Engineer: The target is an SCP2 sterol-binding domain-containing protein from Zoopagales: MPASANDIFKQIATGLEALPQEKRKALVSKTKSVFVFDVKTSSGQEKRTLNLKKDAGSFSEGAAEKPEITIAIAEPDFVALAEGKQNGQKLFMGGKLKIKGNMMLAMKLDGILKELKPQSKL

The starting nanobody, numbered sequentially along its chain, is: QVQLQESGGGTVQPGGSLKLSCSAAPELIRSGNSMGWFRQAPGQEREFVAGILMEGGSTYYADSVKGRFTISRDNAMNAVYLQMNSVKAEDTAVYYCAARNDELLSGSPRDYDYWGQGTQVTVSS

Modelled complex:
């Protein structure tokens, strides 16, 4: 399925749009945080913001100025992480995933990404 | 020149506790930096144990020590600490304090610019 960072970004966007409004608001209410993904690709840096802090959430281009957490990662590792093929702790220990901000939120990221997969909760 | 200096190593029984200290030059303790503890057992590579962001004080732990070790800092003393509780034989290693001129915390020793000399911890009955 996804083979690039762009495919993962589309999956996140599509997953958020596919969630019923009530579930989007619940996800925002339990998360109350802004995530920045800073993904290094062959063409440069791809930055995206997942806003689960207010309203029904959003996923947008660029980096928010004051996110609760920034995740810095290269494209192959980002894809592997998002597909559940790689462990975030192992990527961190190898220096392939770096973190700034509220590191408690990194522990929640896996669950959040699962909620946003096209087949989540089936 | 010495910019990081560990102390507090020694021999401790399994299940016991030990507190390591890292004296840091003031410029390494300022916001915008991150610091960590690493350890190296004989024949092994240095591995990440715990890290702390100087701005905000957020901490992160390797799974192998989570719940047993606590990293903390004391700005007045220019120090970072590693409280080691419920120690196991597997915790036997030389422990190193390290600093990184970057607010992105990394678990890889290759990303750290400053290192202490190390302090030996031996867990033995």
């Amino acid at each position: 399925m996804p083979a690039s960072a762009n495919d993962i970004f589309k999956q996140i966007a599509t997953g958020l749009e596919a969630l019923p409004q009530e579930k989007r608001k619940a996800l925002v209410s339990k998360t109350k945080s802004v995530f920045v993904f800073d993904v290094k690709t062959s063409s440069g840096q791809e930055k995206r913001t997942l806003n689960l802090k207010k309203d029904a959430g959003s996923f947008s281009e660029g980096a928010a100025e004051k996110p609760e957490i920034t995740i810095a990662i290269a494209e192959p590792d980002f894809v592997a992480l998002a597909e559940g093929k790689q462990n975030g702790q192992k990527l961190f220990m190898g220096g392939k995933l770096k973190i700034k901000g509220n590191m408690m939120l990194a522990m929640k990221l896996d669950g959040i990404l699962k909620e946003l997969k096209p087949q989540s909760k089936l | 020149q010495v910019q990081l200096q560990e102390s507090g190593g020694g021999t401790v029984q399994p299940g016991g506790s030990l507190k390591l200290s890292c004296s840091a030059a003031p410029e390494l303790i300022r916001s915008g930096n991150s610091m960590g503890w690493f350890r190296q057992a004989p024949g092994q590579e240095r591995e990440f144990v715990a890290g702390i962001l100087m701005e905000g004080g957020s901490t992160y732990y390797a799974d192998s020590v989570k719940g047993r070790f606590t990293i903390s800092r004391d700005n007045a003393m220019n120090a970072v600490y590693l409280q080691m509780n419920s120690v196991k034989a597997e915790d036997t290693a030389v422990y190193y304090c390290a600093a990184r001129n970057d607010e992105l915390l990394s678990g890889s020793p290759r990303d750290y610019d400053y290192w202490g000399q190390g302090t030996q911890v031996t867990v033995s009955s």

Analyst: All structures and outcomes here are computed predictions about the binding interface, not measurements.

Engineer: Should G107->V, in the binder's CDR3, be avoided?

Analyst: Yes, predicted binding drops sharply. The glycine makes a backbone-to-backbone hydrogen bond with F92, in a target helix, and such a close approach may leave no room for a branched side chain. The valine variant has no reliable modelled pose, so the starting design remains the reference.

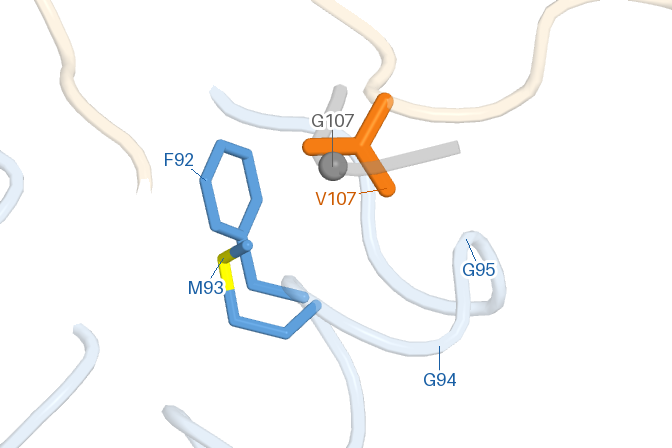
G107->V beside target F92, M93, G94 and G95, with the old residue gray, the new one orange and the target's residues blue. Throughout, dashed lines are the polar contacts of just the one model drawn; only those that persist from model to model count as bonds in the text.

Engineer: What is the expected affinity change for L104->F, also in CDR3?

Analyst: An increase. Leucine rests against the target's strand residues A72, K98, I99 and K100. Phenylalanine keeps those contacts and also reaches T70, so its broad ring probably covers this surface more fully. This variant becomes the reference.

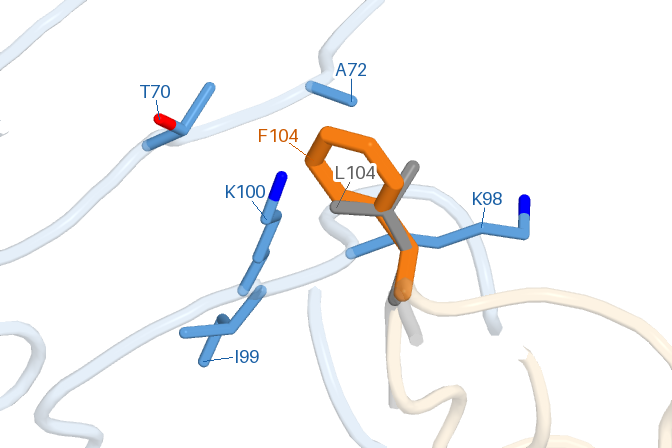
L104->F with target T70, A72, K98, I99 and K100.

Engineer: Rate G107->F as positive, negative, or null for affinity.

Analyst: Strongly negative, by prediction. Where glycine bonds to the backbone of target F92, phenylalanine leaves the binder without a dependable placement. The ring is probably too bulky for that spot.

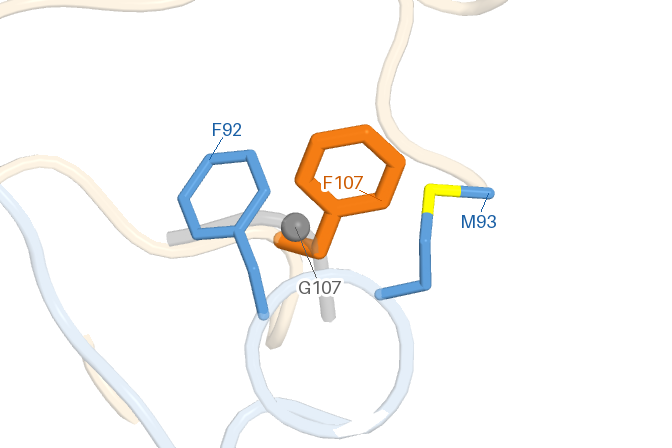
G107->F near target F92 and M93.

Engineer: Is F104->A an upgrade over the reference for binding?

Analyst: No, it's a predicted downgrade. Alanine loses target T70 and A72 and only grazes K98, I99 and K100. A methyl group seems too small to span the patch that the ring covers.

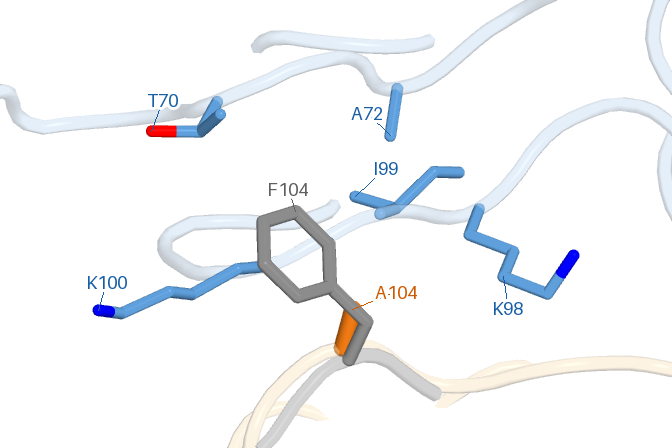
F104->A with target T70, A72, K98, I99 and K100.

Engineer: Should F104->K be avoided?

Analyst: Yes, modelled binding falls. Lysine still lies against target A72, K98 and I99, but gives up T70 and K100. It also brings a positive charge near the target's lysines, which may add to the cost.

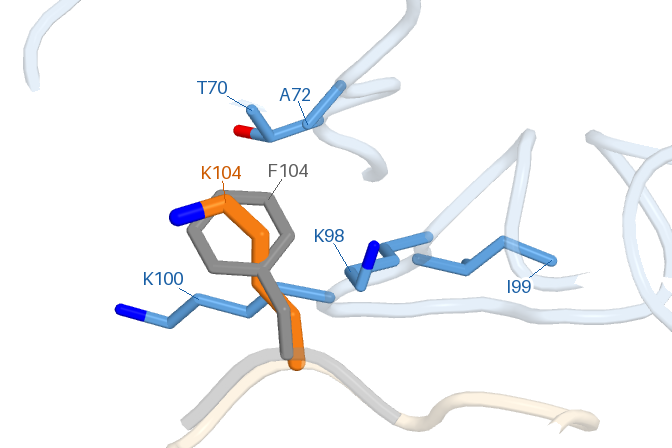
F104->K with target T70, A72, K98, I99 and K100.

Engineer: What affinity change is expected for L53->Q, in CDR2?

Analyst: None to speak of. Leucine touches target K100 and M103. Glutamine keeps K100, loses M103 and hydrogen-bonds to the backbone of I99 and G101. The polar gains may simply offset the lost nonpolar contact, and the reference keeps leucine.

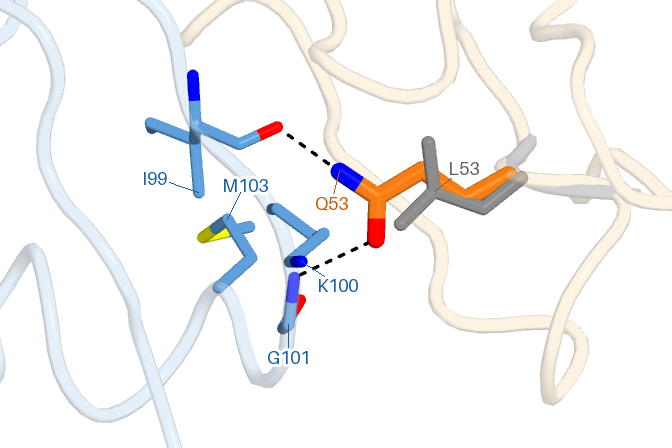
L53->Q among target I99, K100, G101 and M103.

Engineer: Is G107->K positive, negative, or null for affinity?

Analyst: Negative, by a wide computed margin. No trustworthy pose emerges, so the fate of the backbone bond to target F92 is unknown. Even a flexible side chain appears hard to fit here.

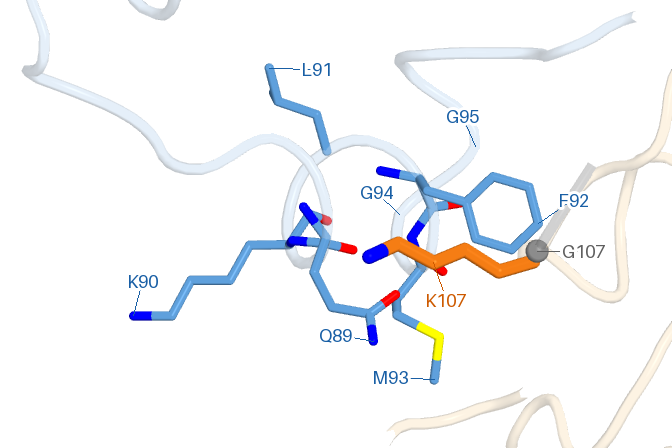
G107->K laid onto the earlier design's pose, with target residues Q89 through G95.

Engineer: Is L105->I, in CDR3, an upgrade over the reference?

Analyst: No, it's a downgrade in predicted binding. Leucine nestles against the target's helix residues F92 and M103 while its backbone bonds to that of I99. Isoleucine keeps F92 and the bond but loses M103. Hydrogen bonds from binder S58 to target G101 and from binder D63 to target Q89 also disappear. Branching closer to the backbone may shift how the whole binder sits.

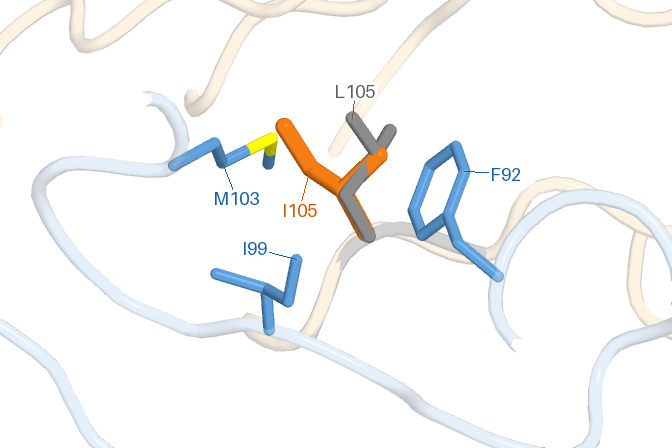
L105->I with target F92, I99 and M103.

Engineer: Should G107->W be avoided?

Analyst: Yes, expected binding falls steeply, and the complex cannot be modelled with confidence. The largest side chain plausibly blocks the close approach that glycine makes to target F92.

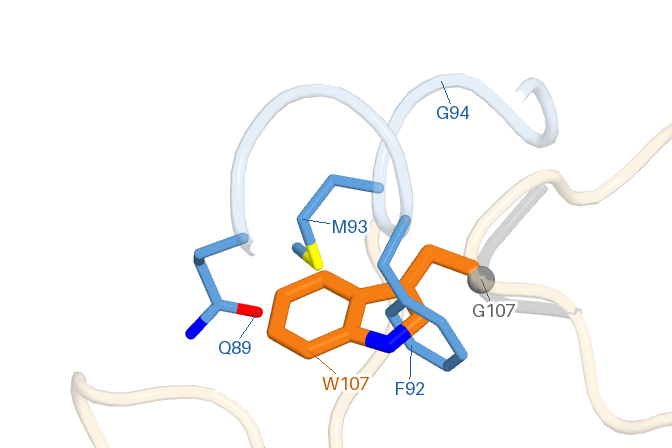
G107->W laid onto the earlier design's pose, with target Q89, F92, M93 and G94.

Engineer: What is the expected affinity change for Y60->E, in CDR2?

Analyst: A decrease. Both residues touch target F92 and M103, so the contacts alone don't explain it. One possibility is that a charged carboxylate is costly to hold against those nonpolar side chains.

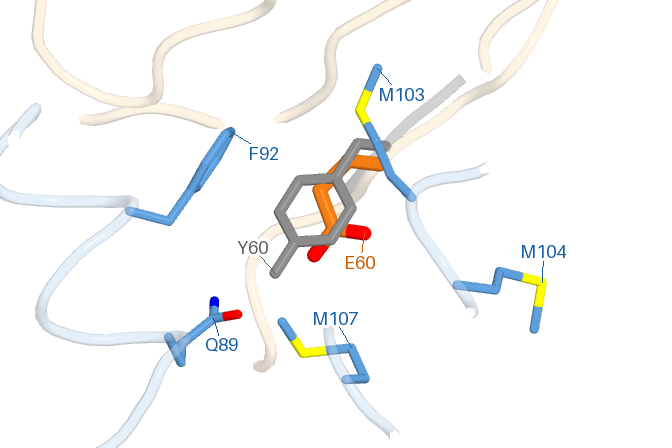
Y60->E with target Q89, F92, M103, M104 and M107.

Engineer: Rate E103->D, in CDR3, as positive, negative, or null.

Analyst: Null for predicted affinity. Aspartate is shorter, yet it keeps both the packing and the salt bridge with target K100. The negative charge may matter more than the reach. The reference retains glutamate.

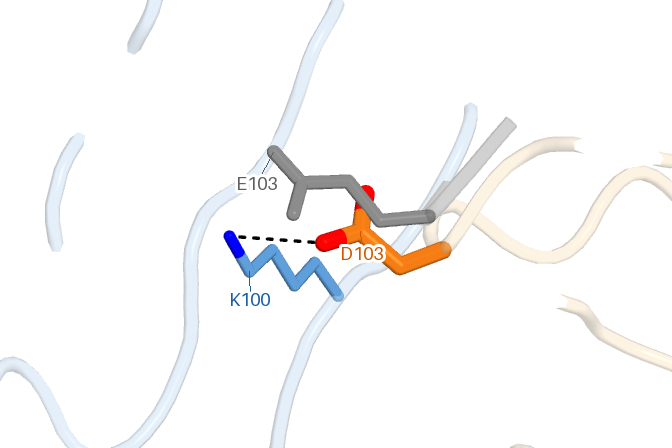
E103->D beside target K100.

Engineer: Is S106->T, in the same loop, an upgrade for binding?

Analyst: No, it's modelled as a sideways move. Serine and threonine both lean on target K98, and the extra methyl group finds no new partner. Serine stays.

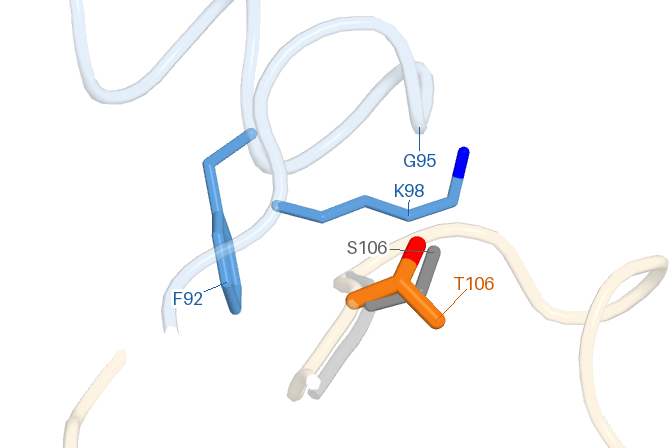
S106->T with target F92, G95 and K98.

Engineer: Should Y60->F be avoided?

Analyst: Not necessarily; it's predicted to be neutral. Phenylalanine preserves the contacts with target F92 and M103 and also touches Q89. Together with the glutamate result, this suggests that the ring matters more than the hydroxyl. Tyrosine remains in the reference.

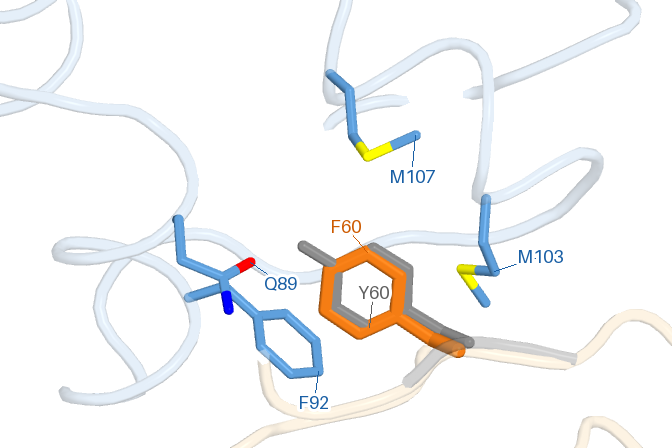
Y60->F with target Q89, F92, M103 and M107.

Engineer: What affinity change is expected for S58->N, in CDR2?

Analyst: Essentially none. Serine hydrogen-bonds to the backbone of G101, in a target loop, whereas asparagine just rests against that residue. The exchange seems roughly even, and the mutation is not carried forward.

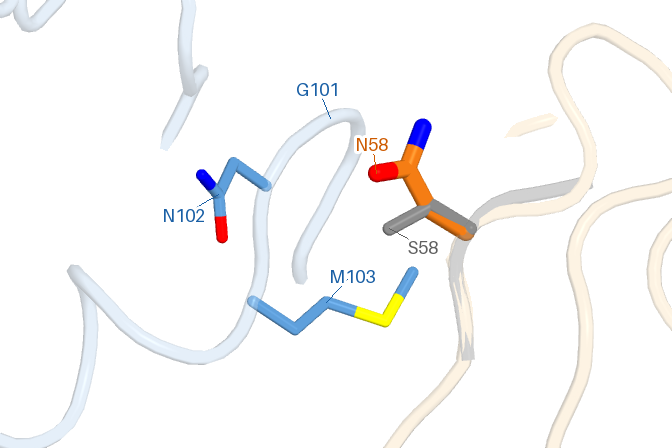
S58->N beside target G101, N102 and M103.

Engineer: Rate G56->N, also in CDR2, as positive, negative, or null.

Analyst: Positive, according to the prediction. Glycine has no consistent contact with the target, while asparagine hydrogen-bonds to the backbone of target G101. Binder S58 also gains a contact with target M103. The benefit probably comes from anchoring CDR2 through a previously idle position. This variant, which also carries F104, becomes the reference.

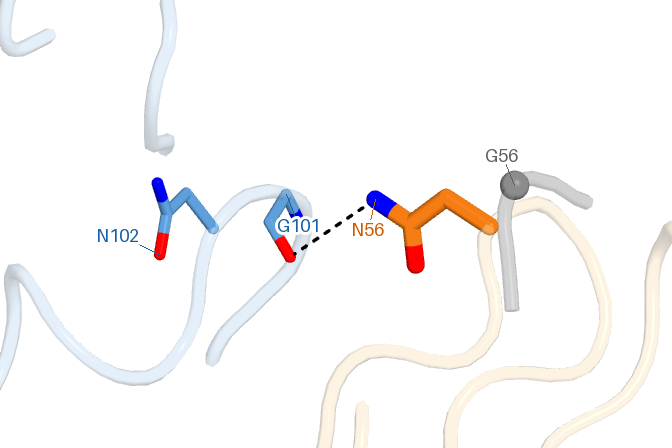
G56->N beside target G101 and N102.

Engineer: Is G107->R an upgrade over this reference?

Analyst: No, it's a large predicted downgrade. Glycine still bonds to the backbone of target F92, but arginine yields no credible pose. Aliphatic, aromatic and positively charged replacements all fare alike, which points to a lack of space or a backbone shape that favors glycine.

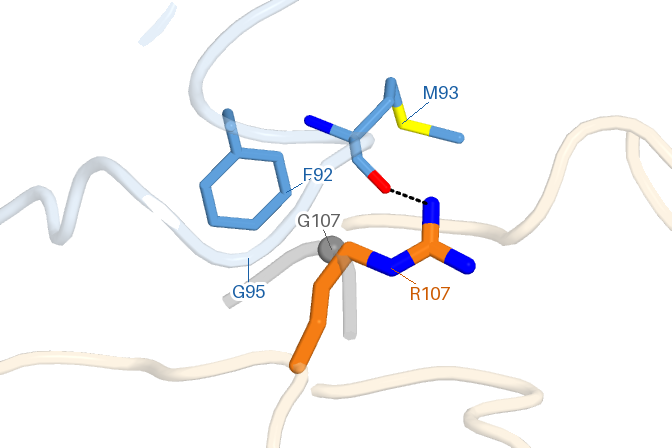
G107->R near target F92, M93 and G95.

Engineer: Which design comes out best overall?

Analyst: The one with L104->F + G56->N. Its interface is confidently modelled, and its predicted binding is far better than the starting design's. Its sequence is: QVQLQESGGGTVQPGGSLKLSCSAAPELIRSGNSMGWFRQAPGQEREFVAGILMENGSTYYADSVKGRFTISRDNAMNAVYLQMNSVKAEDTAVYYCAARNDEFLSGSPRDYDYWGQGTQVTVSS

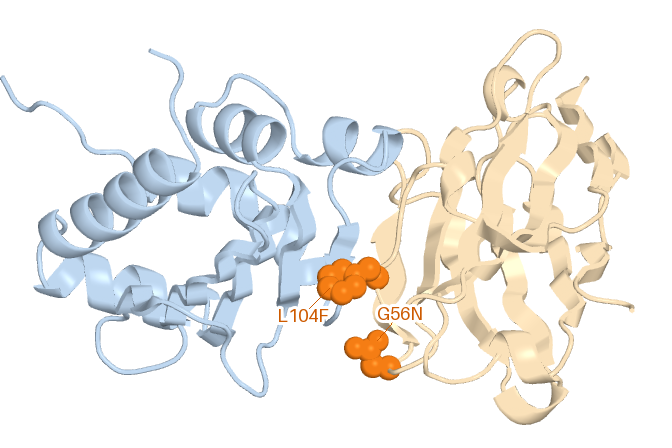
The whole final complex, with the target pale blue, the binder pale orange and the side chains from L104->F + G56->N as orange spheres.

Engineer: What does this target want from a binder?

Analyst: The predictions favor a CDR3 that lies backbone to backbone with the target, with binder G107 bonded to F92 and binder L105 to I99. They prefer a broad aromatic ring at binder 104, over the target's strands. Acidic residues meet the target's lysines: glutamate or aspartate at binder 103 pairs with K100, and binder D111 with K98.

In CDR2, they favor an aromatic ring at 60 against target F92 and M103, and asparagine at 56 to bond with the backbone of target G101. Binder framework residues F48, Y61, A62 and D63 meet the target's helical patch of Q89, F92 and M93, though neither they nor D111 are tested by mutation. Binder positions 53, 58 and 106 each tolerate the one polar replacement tried, without gain.

Above all, the predictions argue against replacing binder G107. They also disfavor alanine or lysine at 104, isoleucine at 105 and glutamate at 60.